Client: What is the starting design, and how does it sit on its target?

The target is HxlR, an HTH-type transcriptional activator from Bacillota: MMAKLHYQEGDCPVLAVQNLIAGKWKLPILSQLSKGTKRFNELQKLLPDISQGILTHQLRELEQDGLVHREVYKEVPPKVEYSLTGIGQSFIPVLQVVCDWGKDYLKNQLKS

The starting binder is a nanobody: EVQLVESGGGLVQAGGSLRLSCVASGITSLSIEMAWYRQPPGNERDWVATILDDTLYYADSVKGRFTVSRDNAKNTLYLQMNSLEPEDTATYYCWDDYHEIWGQGTLVTVSS

Modelled complex:
Amino acid sequence: MMAKLHYQEGDCPVLAVQNLIAGKWKLPILSQLSKGTKRFNELQKLLPDISQGILTHQLRELEQDGLVHREVYKEVPPKVEYSLTGIGQSFIPVLQVVCDWGKDYLKNQLKS
Amino acid sequence: EVQLVESGGGLVQAGGSLRLSCVASGITSLSIEMAWYRQPPGNERDWVATILDDTLYYADSVKGRFTVSRDNAKNTLYLQMNSLEPEDTATYYCWDDYHEIWGQGTLVTVSS
């Protein structure tokens, strides 16, 4: 079981955010979910290099940290979907800034 | 290519047990969402059970009698069927949600 976000008074807020979104895939997952609710297999197809086990763990951590909501619809057969929570939605403007910065960074790397 | 092959069907008396297997080939691990369906003679294919990661879902008609499980090392999905009744007579099919494929089916006949 992975540790929950842990911080104390005086801790750097940037470190707290880093711990919240840690891992290679959390930002890409949040980006996809910002575009709408997705099933597991839809996310996996949209992120083709991610392994099934890694996606499972990343989604579980995002749910435990309150950024992603997992909903089970009691249909026959059942349907399970993932979406952003209110807190997860509030992170999207931050993600956009990260994307904009990343575009500039990647453009500079390609000049070499 | 990805293929599903069911086995373990046969003739069994009411009250008996059978264990069905679904072996997946052409992949390195079972998809996160797998399911069992059945088609009684002359009827439509009905949902039986779903395994989504570690969460198990069952149709009301089989709840408490059937158990779905997986063995990722063998790429095999199982359906343990206990307390079988004549109404459980059907061809049982394995479903892979990610690849959207069915197996060929295995016939289960429950005699009184």
């Amino acid at each position: 079981m992975m540790a929950k976000l842990h911080y104390q008074e005086g801790d750097c807020p940037v470190l707290a955010v880093q711990n919240l979104i840690a891992g290679k895939w959390k930002l890409p997952i949040l980006s996809q979910l910002s575009k709408g609710t997705k099933r597991f297999n839809e996310l996996q197809k949209l992120l083709p290099d991610i392994s099934q086990g890694i996606l499972t763990h990343q989604l579980r951590e995002l749910e435990q940290d309150g950024l992603v909501h997992r909903e089970v619809y009691k249909e026959v057969p059942p349907k399970v979907e993932y979406s952003l929570t209110g807190i997860g939605q509030s992170f999207i403007p931050v993600l956009q800034v990260v994307c904009d910065w990343g575009k500039d960074y990647l453009k500079n790397q390609l000049k070499s | 290519e990805v293929q599903l092959v069911e086995s373990g069907g046969g003739l069994v008396q009411a009250g008996g047990s059978l264990r069905l297997s679904c072996v997946a080939s052409g992949i390195t691990s079972l998809s996160i969402e797998m399911a069992w369906y059945r088609q009684p003679p002359g009827n439509e294919r009905d949902w039986v059970a779903t395994i989504l990661d570690d969460t198990l879902y069952y149709a009301d008609s089989v709840k408490g009698r059937f158990t779905v499980s997986r063995d990722n090392a063998k790429n095999t999905l199982y359906l343990q069927m206990n307390s079988l009744e004549p109404e459980d007579t059907a061809t049982y099919y394995c479903w892979d949600d990610y690849h959207e494929i069915w197996g060929q089916g295995t016939l289960v006949t429950v005699s009184s």

Consultant: It has no reliable placement on HxlR. All structures and outcomes here are computed, with no experimental check. Numbering runs sequentially along each chain.

Client: What do S29E and S31Q do in the nanobody's CDR1?

Consultant: This candidate is predicted to bind better and becomes the parent sequence, the best so far. A pose emerges, with E29 against the target's Q52 and Q31 grazing its Q44 and Q52. The longer polar side chains may help reach this helical surface.

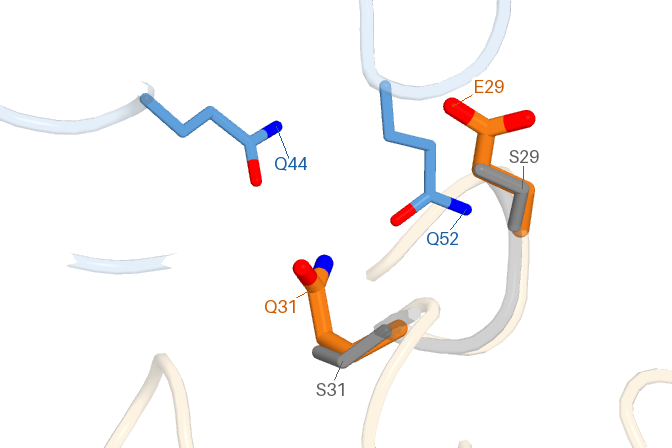
S29E and S31Q near Q44 and Q52, with old side chains gray, new ones orange and target residues blue. Each close-up shows one of several predicted models, with close polar atoms joined by dashes; the text follows the consensus of the predictions, so the two can differ.

Client: How about L52I, T55L and Y57F in CDR2?

Consultant: Predicted binding is tighter, and all three stay. Positions 52 and 57 keep their hydrophobic partners on the target, V80 and V72/P78 respectively. L55 rests against HxlR's R70, which threonine only brushes, and the binder's T50 gains P78. Closer nonpolar packing is a plausible shared reason.

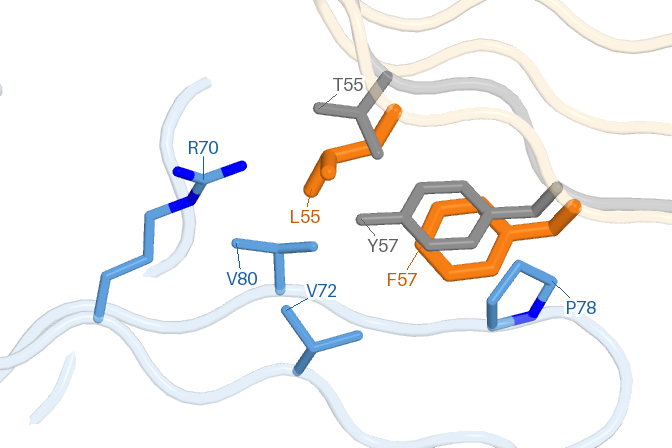
Y57F and T55L with target R70, V72, P78 and V80.

Client: And D53E, also in CDR2?

Consultant: It is predicted to bind about as well, so the parent sequence stands. Aspartate skims the target's T56, whereas the longer glutamate forms salt bridges with its R60 and R70. L55 loses R70, perhaps cancelling the gain.

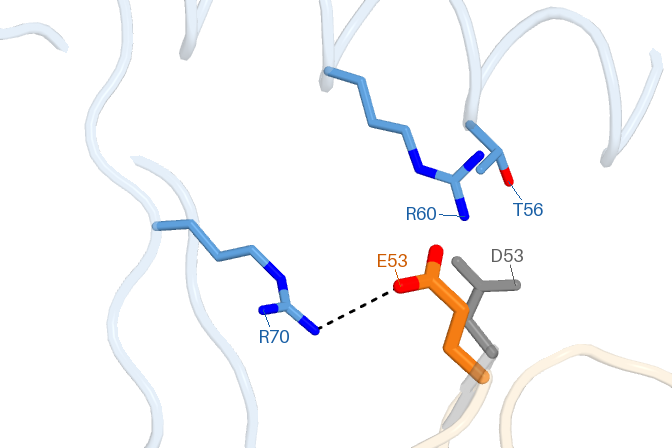
D53E with target T56, R60 and R70.

Client: What about E33W, D53S and D97A, across all three loops?

Consultant: The candidate is predicted to bind far more weakly and is dropped. No dependable pose remains. In the parent sequence, E33 and D97 pair with the target's R39, and D97 hydrogen-bonds to its N41. Removing those acids probably matters more than losing D53's light touch on T56.

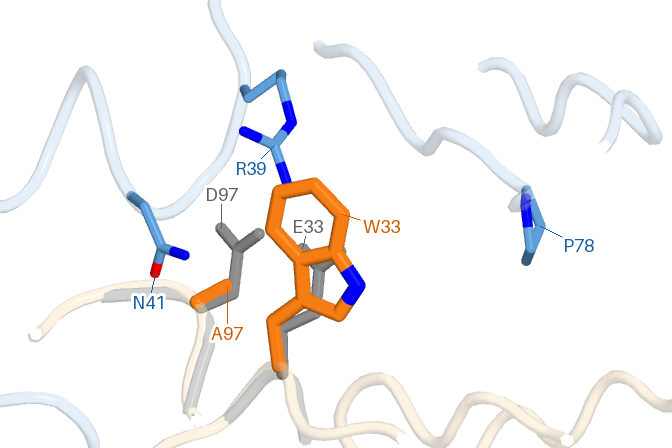
E33W and D97A laid onto the earlier pose, with target R39, N41 and P78.

Client: What if Q31S restores CDR1's original serine?

Consultant: That is predicted to bind better and is kept. Serine still grazes HxlR's Q52 but leaves Q44, and L55 loses R70, so the contacts don't explain the gain. It does suggest that S29E was the useful swap in the earlier pair.

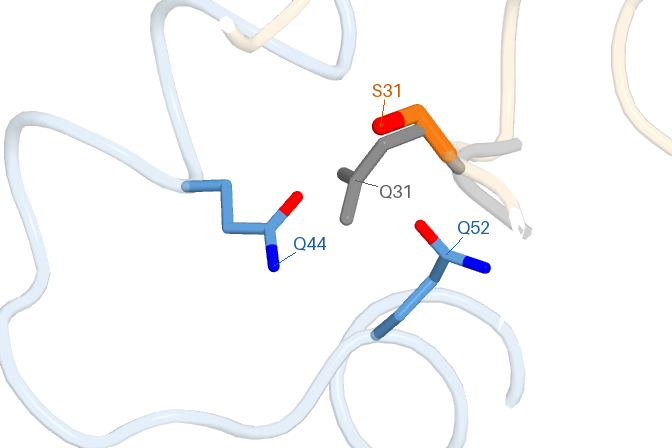
Q31S with target Q44 and Q52.

Client: What happens with S31G, I52K and F57N?

Consultant: Predicted binding is much worse, so these are discarded. The placement becomes uncertain. I52 had covered the target's V80, and F57 its V72, K74 and P78. Polar replacements probably suit that largely hydrophobic patch poorly, though glycine may also loosen CDR1.

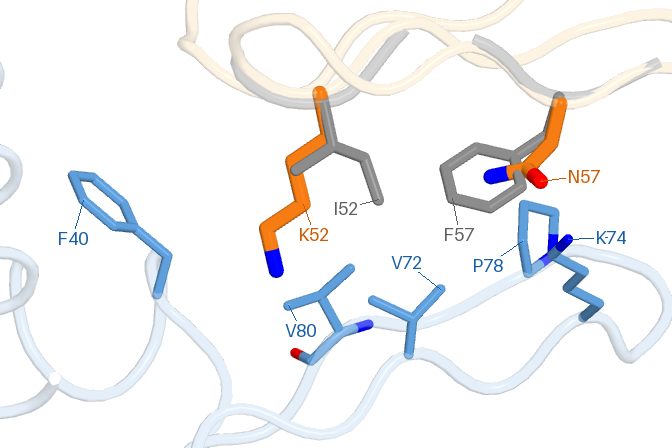
F57N and I52K laid onto the earlier pose, with target F40, V72, K74, P78 and V80.

Client: And Y98E with E100G in CDR3?

Consultant: This pair is predicted to bind far more weakly and is left behind. Y98 lies along HxlR's helical N41, Q44 and K45, with a backbone hydrogen bond to K45; glutamate keeps only N41. Glycine forfeits E100's salt bridge to K45. A new bridge from the binder's D54 to R70 apparently cannot compensate.

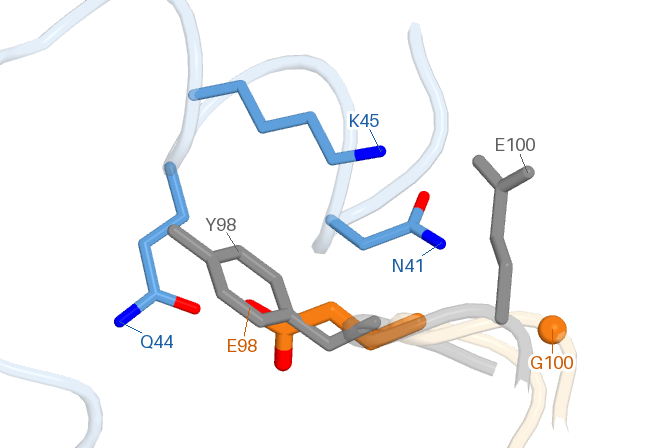
Y98E and E100G with target N41, Q44 and K45.

Client: How does S31T fare in CDR1?

Consultant: It is predicted to bind more tightly and joins the parent sequence. Threonine, like serine, only brushes the target's Q52, and E29 loses its packing there. The contacts leave this gain unexplained.

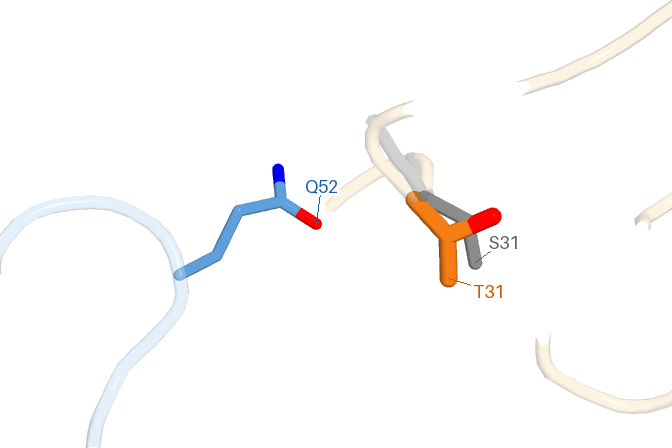
S31T with target Q52.

Client: What about F57Y and Y98S?

Consultant: Together they are predicted to bind far worse, and neither stays. Y57 retains the target's V72 and P78, but little S98 only skims N41, and E100's bridge to K45 disappears. Losing the CDR3 ring is the likelier cause.

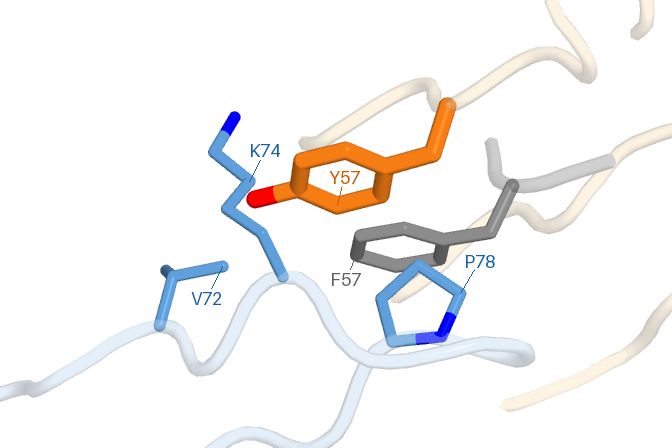
F57Y with target V72, K74 and P78.

Client: And E33S, Y98L and E100Y?

Consultant: Much weaker binding is predicted, so the parent sequence holds. S33 gives up the salt bridge to HxlR's R39 and just grazes N41. L98 keeps only N41, Y100 finds no steady partner, and D97 loses its hydrogen bond. E29 regains Q52, but losing the charge pairs and the ring's coverage probably outweighs that.

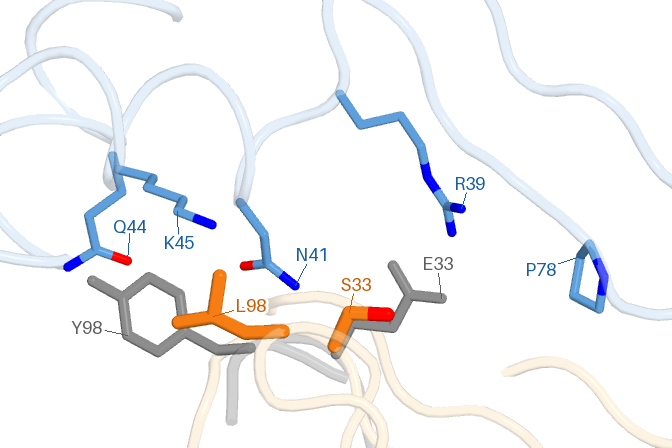
Y98L and E33S with target R39, N41, Q44, K45 and P78.

Client: What do I32M in CDR1 and T50E and D53E in CDR2 do?

Consultant: This candidate is predicted to bind better, and all three carry forward. M32 keeps the target's F40 and Q52, though not the backbone hydrogen bond, and E50 keeps P78. Position 53, by now paired with R60, switches to R70, nestles against F40 and Y82, and hydrogen-bonds to Y82. E29 also gains packing and a hydrogen bond at Q52, and I52 reaches P78. D53E alone made no clear difference earlier, so the credit belongs to the set.

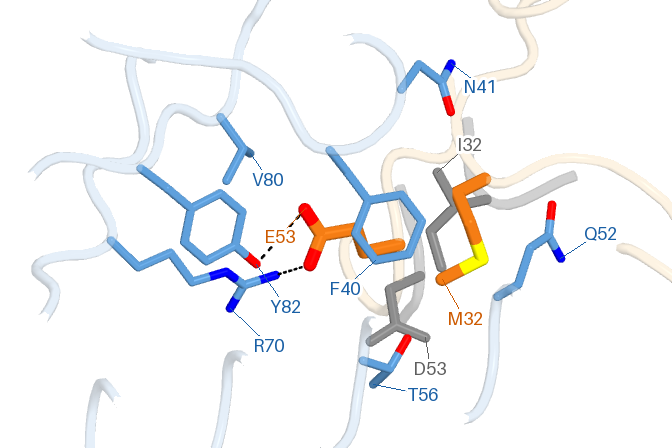
I32M and D53E with target F40, N41, Q52, T56, R70, V80 and Y82.

Client: How about E53M and E100W?

Consultant: They are predicted to bind far more weakly and are set aside. The nanobody has no settled position. Neutral side chains cannot reproduce E53's salt bridge to the target's R70 or E100's to K45, a likely reason.

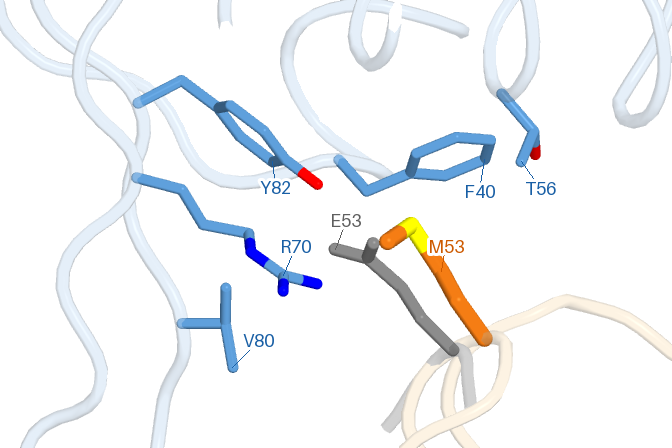
E53M with target F40, T56, R70, V80 and Y82.

Client: What about E50K, I52Y and D54E, all in CDR2?

Consultant: Predicted binding is far worse, and the parent sequence is unchanged. K50 trades packing against HxlR's P78 for a hydrogen bond to its backbone. Y52 keeps V80 and reaches F40 and Y82, but leaves P78 and K79. E54 loses aspartate's bridge to R70. E53 gains R60 but loses F40, and E29 lets go of Q52. The bulkier loop may fit less well.

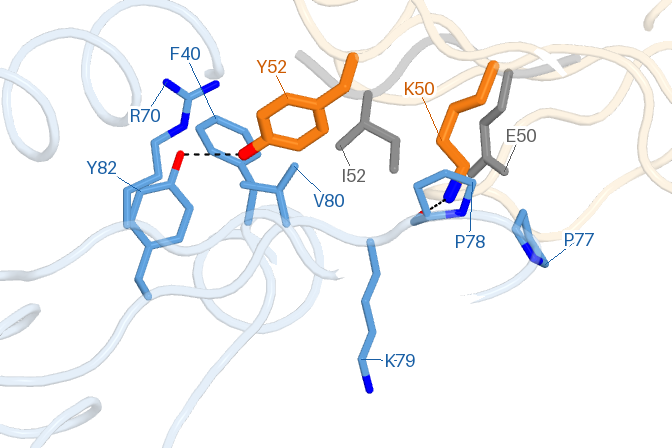
I52Y and E50K with target F40, R70, P77, P78, K79, V80 and Y82.

Client: And T31V, E33Y and F57E?

Consultant: The candidate is predicted to bind much worse and is not kept. Its pose is unresolved. T31 only grazed the target, so the likelier causes are removing E33's charge beside R39 and putting an acid where F57 covered V72 and P78.

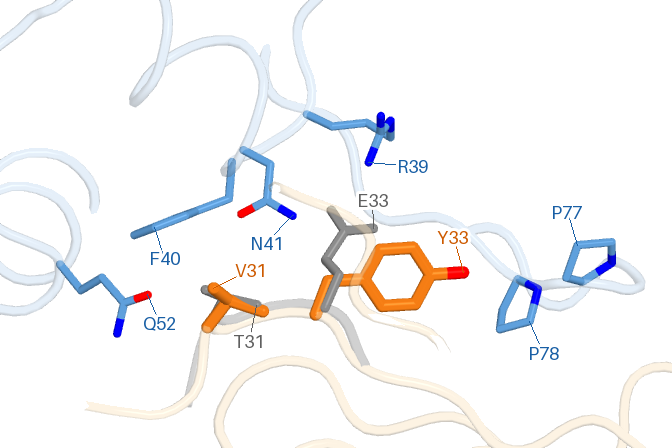
E33Y and T31V laid onto the earlier pose, with target R39, F40, N41, Q52, P77 and P78.

Client: What comes of E50D, I52V and Y98K?

Consultant: Far weaker binding is predicted, so they are dropped. No trustworthy pose emerges. Shorter side chains at 50 and 52 may underfill the surface from HxlR's P78 to V80, while K98 would replace the ring with a positive charge near its K45.

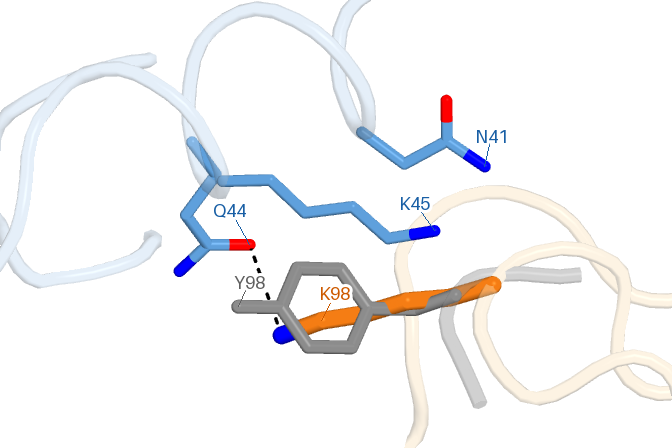
Y98K with target N41, Q44 and K45.

Client: And L55V, D97R and Y98H?

Consultant: These are predicted to bind worse and are not adopted. V55 keeps the target's V72, and H98 keeps N41 and K45 but loses Q44. R97 reaches P77, yet puts a like charge beside R39, where aspartate made a salt bridge. F57 gains K74, while framework W47 loses P77 and E100 loses K45. Repulsion probably contributes, perhaps softened by histidine's preserving some ring contacts.

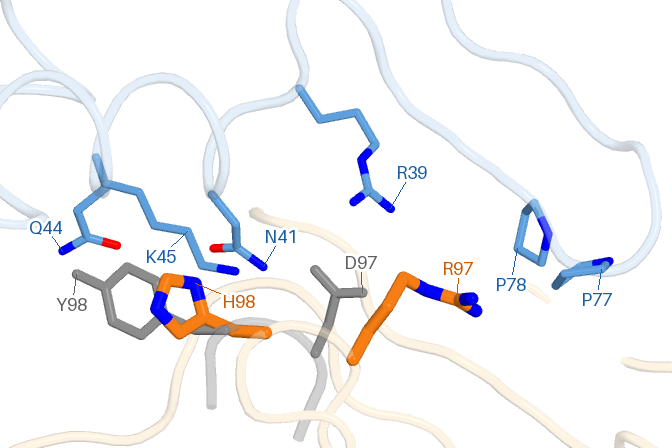
Y98H and D97R with target R39, N41, Q44, K45, P77 and P78.

Client: Which design comes out best overall?

Consultant: The one carrying S29E, S31T, I32M, T50E, L52I, D53E, T55L and Y57F. It has a confidently modelled interface and is predicted to bind far more tightly than the start: EVQLVESGGGLVQAGGSLRLSCVASGITELTMEMAWYRQPPGNERDWVAEIIEDLLFYADSVKGRFTVSRDNAKNTLYLQMNSLEPEDTATYYCWDDYHEIWGQGTLVTVSS

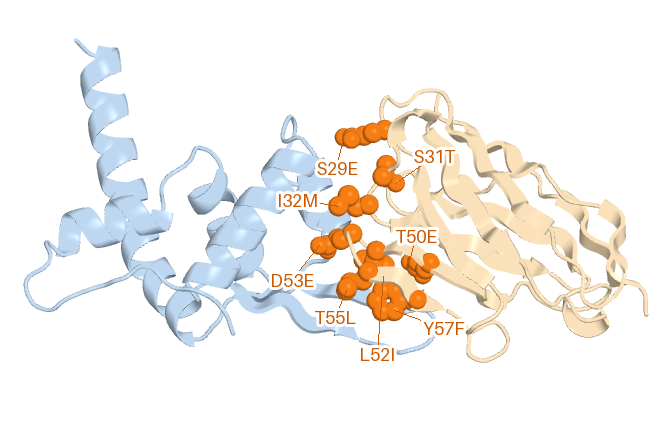
The final complex, with the target pale blue, the binder pale orange and side chains that differ from the start as orange spheres.

Client: What does this target want from a binder?

Consultant: The predictions favor acids facing its basic residues: binder E33 and D97 at R39, E53 and D54 at R70, and E100 at K45. They favor tyrosine at 98, lying along the target's N41, Q44 and K45. Hydrophobic W47, I52, L55 and F57 cover HxlR's strand and loop surface around V72, V76, P77, P78 and V80, with E50 beside P78. In CDR1, M32 meets F40, E29 and the L30 backbone hydrogen-bond to Q52, and threonine fares best at 31.

Candidates fare poorly when they strip those acids, put positive charge near R39 or K45, replace Y98, or bring charged side chains to 52 or 57. Those swaps all come in groups, so the overall pattern is firmer than the case against any one of them.